Designing a nanobody against a DUF1993 protein

The target is a DUF1993 domain-containing protein from Alphaproteobacteria, possibly a single domain of it.

Target sequence: MTFTNMLGTLDHLVSKAIDARMTDDVLVEKLTDDMFPLELQFRVALNQVLLALNQVGGKSVPLEETPYRSLAEIRQRISVVRAHVDHAEPIEWADAEATVDLKLPNGVRFLMSSEEDIRDWIMPNFYFHVTMAYALLRNAGLAIGKMDFIPHMDRHKVPPAK

Starting nanobody: QVKLEESGGGLVQAGGSLRLSCAASGSTISTYLVGWFRQAPGKEREFVADIYPSDDITYYADSVKGRFTIYRDNYKNTVYLQMNSLKPEDTAVYYCNARYVLFDIGYWGQGTQVTVSS

Predicted starting complex, target first:
Amino acid sequence: MTFTNMLGTLDHLVSKAIDARMTDDVLVEKLTDDMFPLELQFRVALNQVLLALNQVGGKSVPLEETPYRSLAEIRQRISVVRAHVDHAEPIEWADAEATVDLKLPNGVRFLMSSEEDIRDWIMPNFYFHVTMAYALLRNAGLAIGKMDFIPHMDRHKVPPAK
Amino acid sequence: QVKLEESGGGLVQAGGSLRLSCAASGSTISTYLVGWFRQAPGKEREFVADIYPSDDITYYADSVKGRFTIYRDNYKNTVYLQMNSLKPEDTAVYYCNARYVLFDIGYWGQGTQVTVSS
Repeated sequence: MTFTNMLGTLDHLVSKAIDARMTDDVLVEKLTDDMFPLELQFRVALNQVLLALNQVGGKSVPLEETPYRSLAEIRQRISVVRAHVDHAEPIEWADAEATVDLKLPNGVRFLMSSEEDIRDWIMPNFYFHVTMAYALLRNAGLAIGKMDFIPHMDRHKVPPAK
Repeated sequence: QVKLEESGGGLVQAGGSLRLSCAASGSTISTYLVGWFRQAPGKEREFVADIYPSDDITYYADSVKGRFTIYRDNYKNTVYLQMNSLKPEDTAVYYCNARYVLFDIGYWGQGTQVTVSS
């Protein structure tokens, strides 16, 4: 269910931008000139889900390597990744002790269990880029708040007393 | 370890041209978002141009649009900045920055001086 929450946040943010009729020009916005534009913030976040599927989900799905040109395209690509998650075997967590060998381009290497990879690498990297996307959208005028970052919390909401 | 080496700077008269090179070693540059930045004495570092991995989509600062062109040669593992119609205000140290897009891990070169005389 972790991936469902992650994809749900991505879909919710892009859907709010579409519903607010933001133009695709927002996709080139950066917080600073040496940081990723909004398009890439979304794409790198989505790639953390795909990376996790390939590292601990037994998949060999390609990463999202082509820049997104529209908000509608981003939403469509989220649906494609959701389909991969929905067809994944429910045992992706069953081998929590399996080793993940993560090698960075600078020669740094991490050896982790599958549980540690998701907890310590995948989730923090995902939410880093989602936070950047949230900030860029809000800076561009989208009416969003903290609950739009954690929309899955709605399923835990206690109904009002009658 | 990824290492970036800038070259091609020098002294040139206004209206002239230079081509800067950013040669990468230790990794394949085609998987990076690569940009050129510049810093004149006493000023903040400013964006000049960048080029996306894969589709080679490019962006330019307004001050250089139409005069500068960024492009990639994956075979040589190098990103270039062609600078035409140079002006004295283009005088700066030019830095290459490369950020690995999968994890947003960035590297800076040490810079190359460009001096444009009147």

The site on the target includes an acidic and hydrophobic loop (D33 to P37), helices carrying Q48, W121 and H129, and a strand and loop running from L102 to N106. Numbering is sequential along each chain, without an antibody scheme. All structures and binding outcomes here are computed, and none is measured. Each mutant is built on and compared with the best design so far, called the baseline, and all substitutions are in the binder.

1. What happens to binding when the binder carries R99H and Y100N? It is predicted to deteriorate. In CDR3, R99 hydrogen-bonds to the backbone of target D34 and M35 and lies against F36, while Y100 rests on target P105. The shorter replacements may not reach these partners, but the mutant cannot be placed reliably, and either could be responsible.

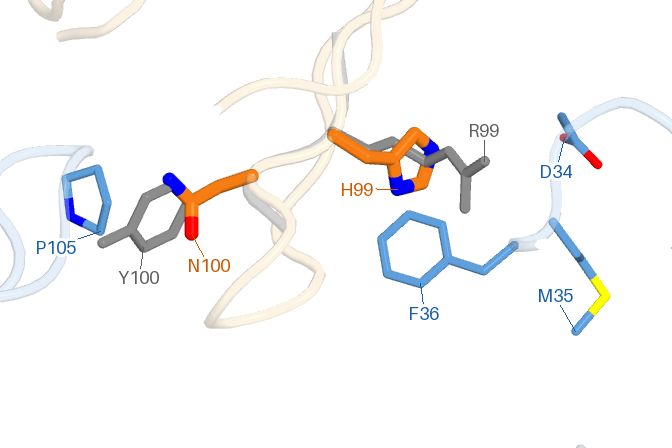
R99H and Y100N near target D34, M35, F36 and P105, with old side chains gray, new ones orange and target residues blue. Here and below, any dashes link polar atoms that lie close in one sampled model; the discussion ignores those that don't recur across predictions.

2. Should I prioritize Y52N with D55G? No, predicted binding falls sharply. Both CDR2 residues lean on target P67, and D55 forms a salt bridge with target R69. The pair removes an aromatic ring and a charge together, and the model finds no convincing arrangement to separate their effects.

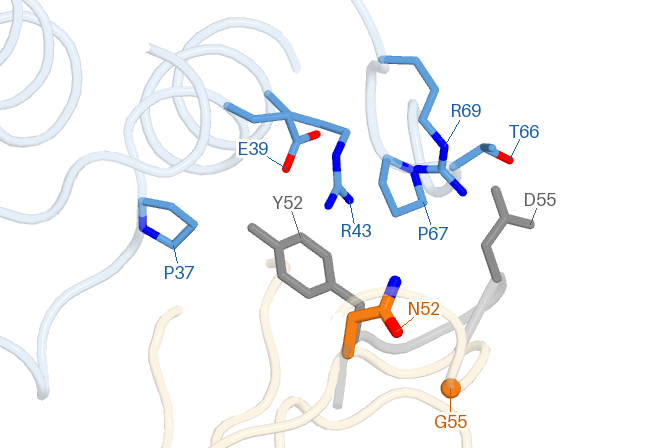
Y52N and D55G with target P37, E39, R43, P67 and R69.

3. Consider G26R with D50T. Does it raise, lower or preserve binding? The model expects it to lower binding. G26 in CDR1 only grazes target P105, whereas D50 in CDR2 pairs with target K30. Threonine cannot supply that salt bridge, a plausible cost, though the bulky arginine may also matter. The mutant's placement is uncertain.

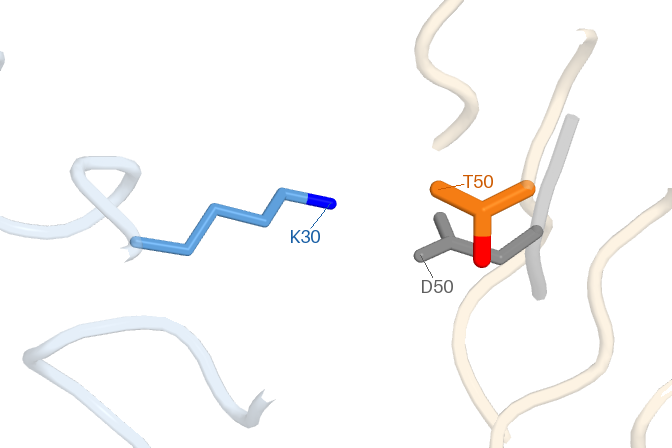
D50T beside target K30.

4. What does D104I do to binding? It probably weakens it. D104 in CDR3 sits against target F36 and H129. Isoleucine might seem a good neighbor for rings, yet this substitution alone leaves no dependable pose, suggesting that the spot favors aspartate's small size or polarity.

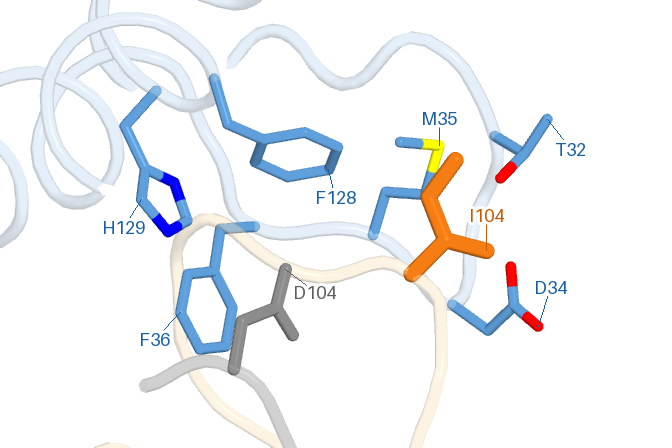
D104I laid onto the baseline's pose, near target F36, F128 and H129.

5. Is Y32F with Y100G worth prioritizing? No, expected binding drops. Y32 in CDR1 just brushes target P105, while Y100 lies firmly against it. Glycine removes that ring and may loosen CDR3, making it the likelier cause, although the two are not tested apart and the complex is poorly defined.

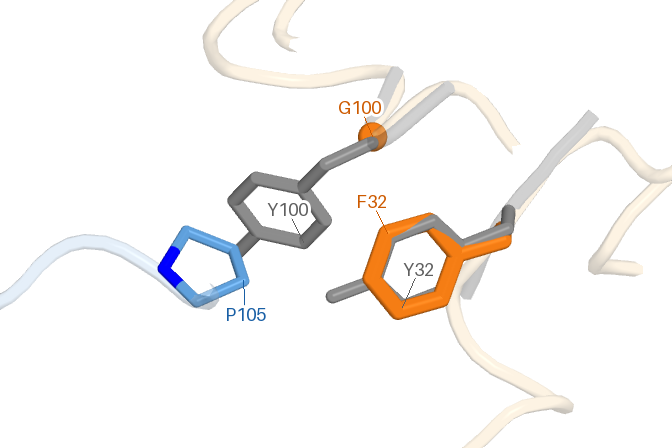
Y32F and Y100G beside target P105.

6. Does S27D raise, lower or preserve binding? It raises predicted binding and joins the baseline. This CDR1 position has only glancing contact with target P105, before and after. The gains lie elsewhere: binder Q1 meets target N106, binder Y107 hydrogen-bonds to the N106 backbone, and binder Y52 hydrogen-bonds to target E39. The effect seems indirect, and the aspartate's own contacts do not explain it.

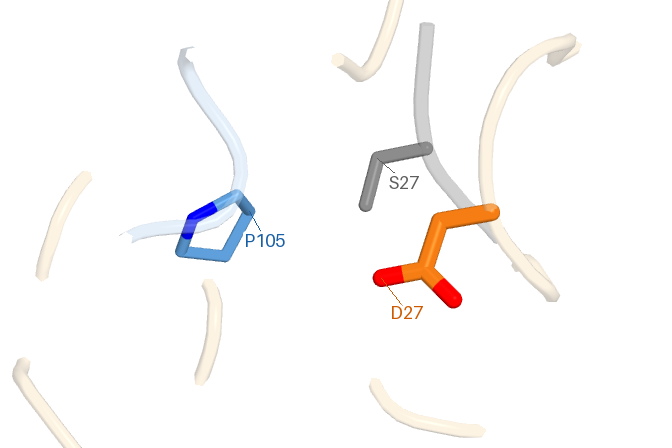
S27D beside target P105.

7. How does binding respond to D55G with D104I? It is predicted to deteriorate greatly. D55 has been touching target P67 and R69, and D104 target F36 and H129; the mutant has no trustworthy fit. D104I is already unfavorable alone, so this result says little about glycine at 55.

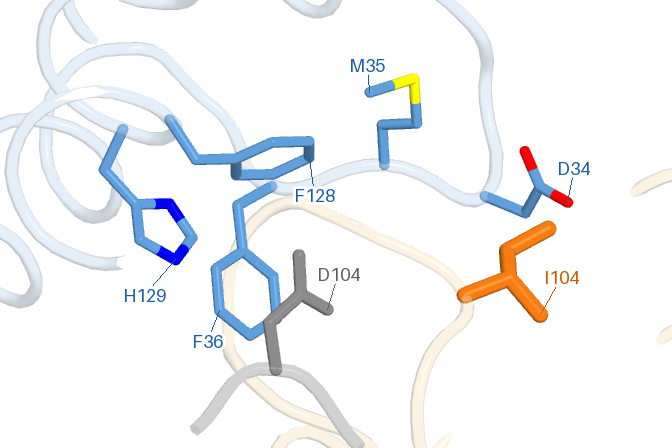
D104I laid onto the baseline's pose, with target D34, M35, F36, F128 and H129.

8. Should I prioritize T31K with R99I? Yes, modelled binding rises, and both enter the baseline. Position 31 in CDR1 makes no lasting contact with either side chain. I99 gives up arginine's hydrogen bond to the target D34 backbone but stays against F36. Binder Y59, V101 and F103 gain target P37, V44 and P105, respectively, while binder L102 leaves target L63 and F103 leaves target L51. The hydrogen bond appears dispensable, though neither substitution can be credited alone.

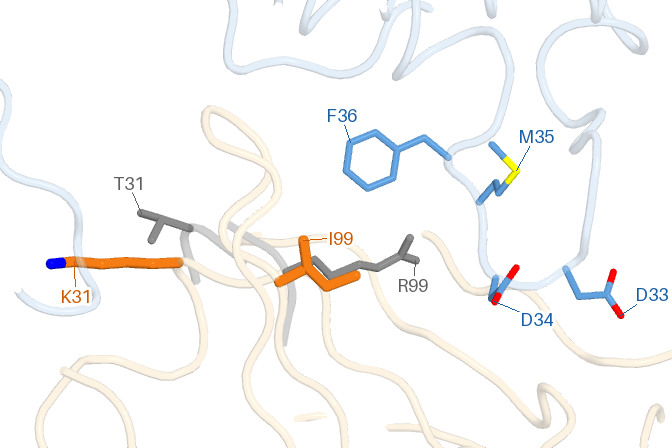
R99I and T31K with target D33, D34, M35 and F36.

9. Consider Y59M with F103S. Which way does binding move? Far down, by prediction. Y59 in CDR2 covers target V28, K30 and P37, and F103 in CDR3 nestles among target L102, L104, P105 and W121. A small polar serine would leave that hydrophobic patch unfilled, and methionine lacks a flat ring. Either could explain why no clear binding mode emerges.

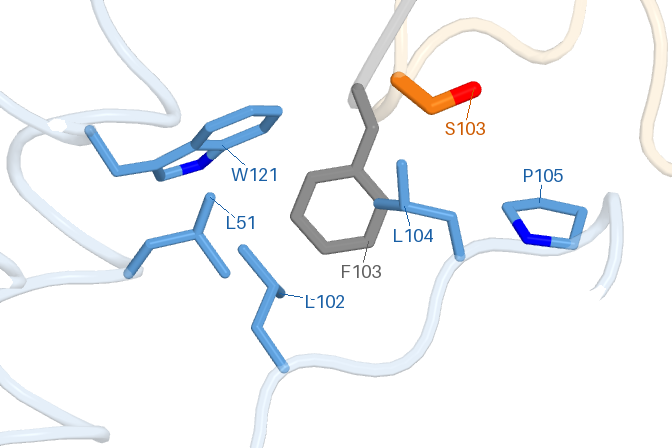
F103S among target L51, L102, L104, P105 and W121.

10. What happens with I57Y and D104R? Binding probably deteriorates severely. I57 in CDR2 touches target P67 and R69, and D104 touches target F36. Both replacements are larger, and arginine reverses the charge. Crowding or charge mismatch is plausible, but the model cannot settle the mutant on the target.

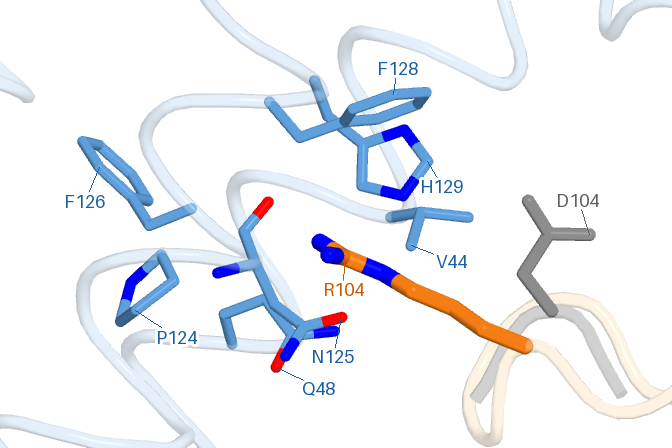
D104R laid onto the baseline's pose, near target V44, Q48, N125, F128 and H129.

11. Does I57L with V101G deserve priority? No, computed binding falls steeply. I57 rests on target P67 and R69, and V101 in CDR3 on target F36, L40 and V44. Leucine is a mild change, whereas glycine strips away hydrophobic surface and adds flexibility. V101G is thus the stronger suspect, though it is not isolated and the pose is unresolved.

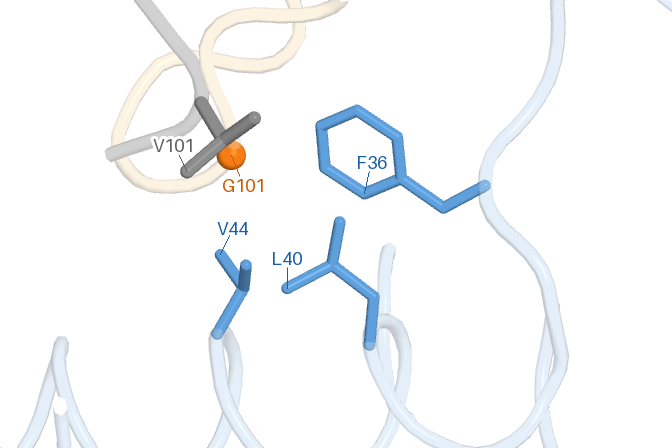
V101G with target F36, L40 and V44.

12. Consider Y52F. Does it raise, lower or preserve binding? It lowers predicted binding greatly. Y52 lies against target P37 and P67 and hydrogen-bonds to E39. Phenylalanine keeps the ring and lacks only the hydroxyl, yet the model loses confidence in the complex. The bond to E39 is therefore probably important in this baseline.

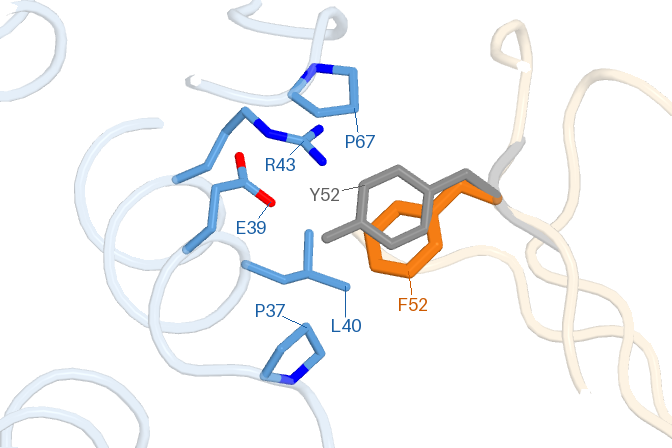
Y52F with target P37, E39, L40, R43 and P67.

13. What becomes of binding with Y100R and I105V? It is expected to weaken substantially. Binder Y100 rests on target P105, and binder I105, also in CDR3, on target L104 and N106. The mutant trades a ring for a flexible cation, trims a hydrophobic side chain and has no credible pose. Each replacement of Y100 has accompanied a loss, which suggests the ring matters, but none is tested alone.

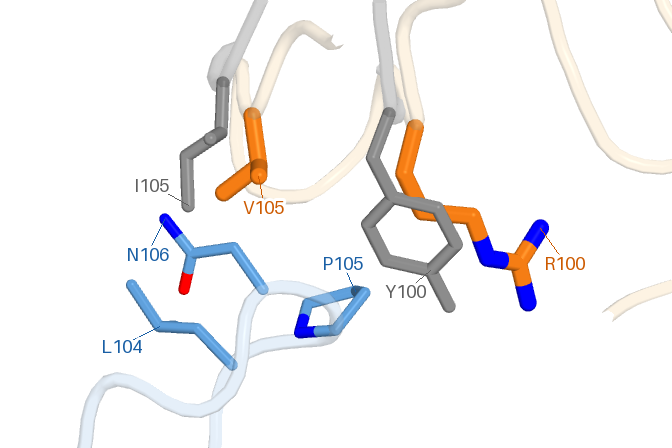
Y100R and I105V with target L104, P105 and N106.

14. Should I prioritize Y32F with Y59F? Yes, predicted binding rises, and the baseline takes both. F32 loses tyrosine's faint touch on target P105, while F59 keeps target V28, K30 and P37. Position 59 seems to work through its ring, with no need for a hydroxyl. No new contact accounts for the gain.

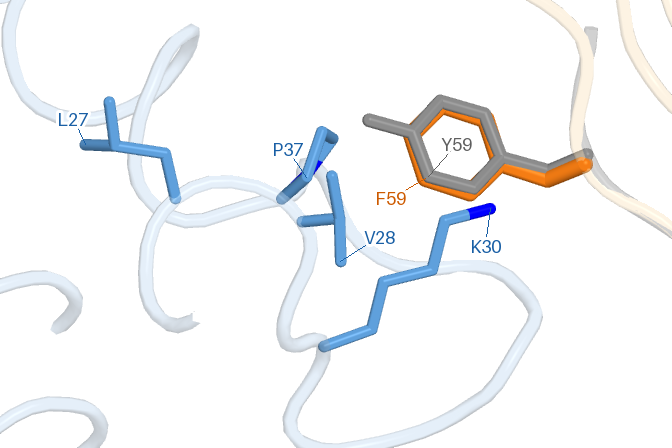
Y59F with target L27, V28, K30 and P37.

15. Does D55G with I99K raise, lower or preserve binding? The model has it raising binding, and both are kept. G55 gives up aspartate's contact with target P67. K99 stays on target F36 and restores the hydrogen bond to the D34 backbone, and its charge may suit that acidic loop. Binder V2 and F32 now meet target P105, with V2 adding a backbone hydrogen bond, while V101 leaves target F36, L40 and V44. The interface shifts, and the credit cannot be divided.

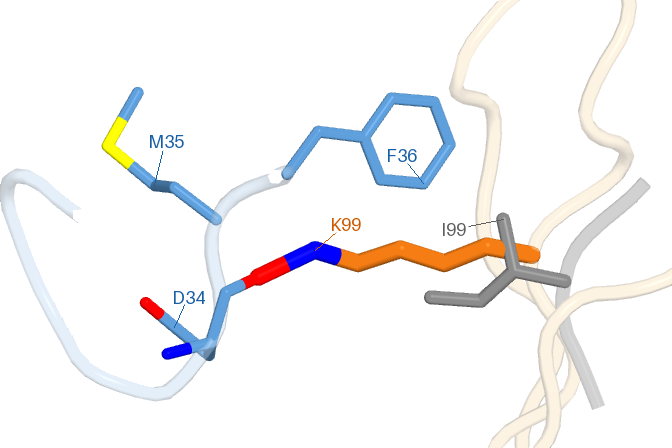
I99K with target D34, M35 and F36.

The best design carries S27D, T31K, Y32F, D55G, Y59F and R99K. It is predicted to bind far better than the start, with a confidently modelled interface.

Final sequence: QVKLEESGGGLVQAGGSLRLSCAASGDTISKFLVGWFRQAPGKEREFVADIYPSGDITFYADSVKGRFTIYRDNYKNTVYLQMNSLKPEDTAVYYCNAKYVLFDIGYWGQGTQVTVSS

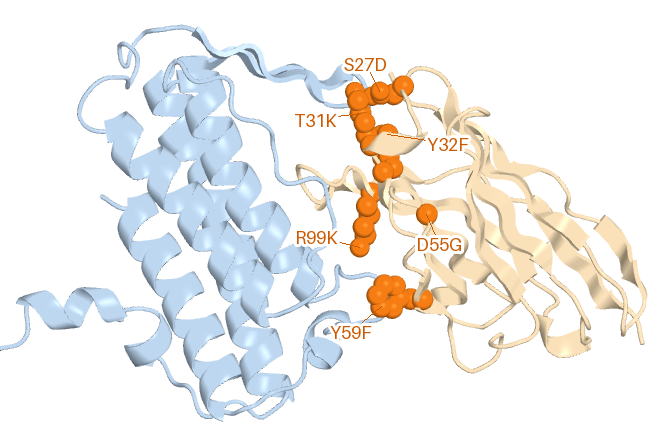
The final complex, with the target pale blue, the binder pale orange and side chains changed from the start as orange spheres.

What does this target want from a binder? The predictions most directly favor tyrosine at 52, with its hydroxyl available to target E39, and aspartate at 104, beside target F36 and H129. Paired substitutions also support keeping D50 opposite target K30, an aromatic ring at 59 over target V28 and P37, Y100 on target P105, and F103 in the hydrophobic patch around target W121. At 99, lysine, arginine and isoleucine all reach target F36, and the best design uses lysine. Glycine is tolerated at 55.

The predictions argue against removing the Y52 hydroxyl or making 104 hydrophobic. With less certainty, they also disfavor arginine at 104, small side chains at 100, 101 or 103, and replacing I57.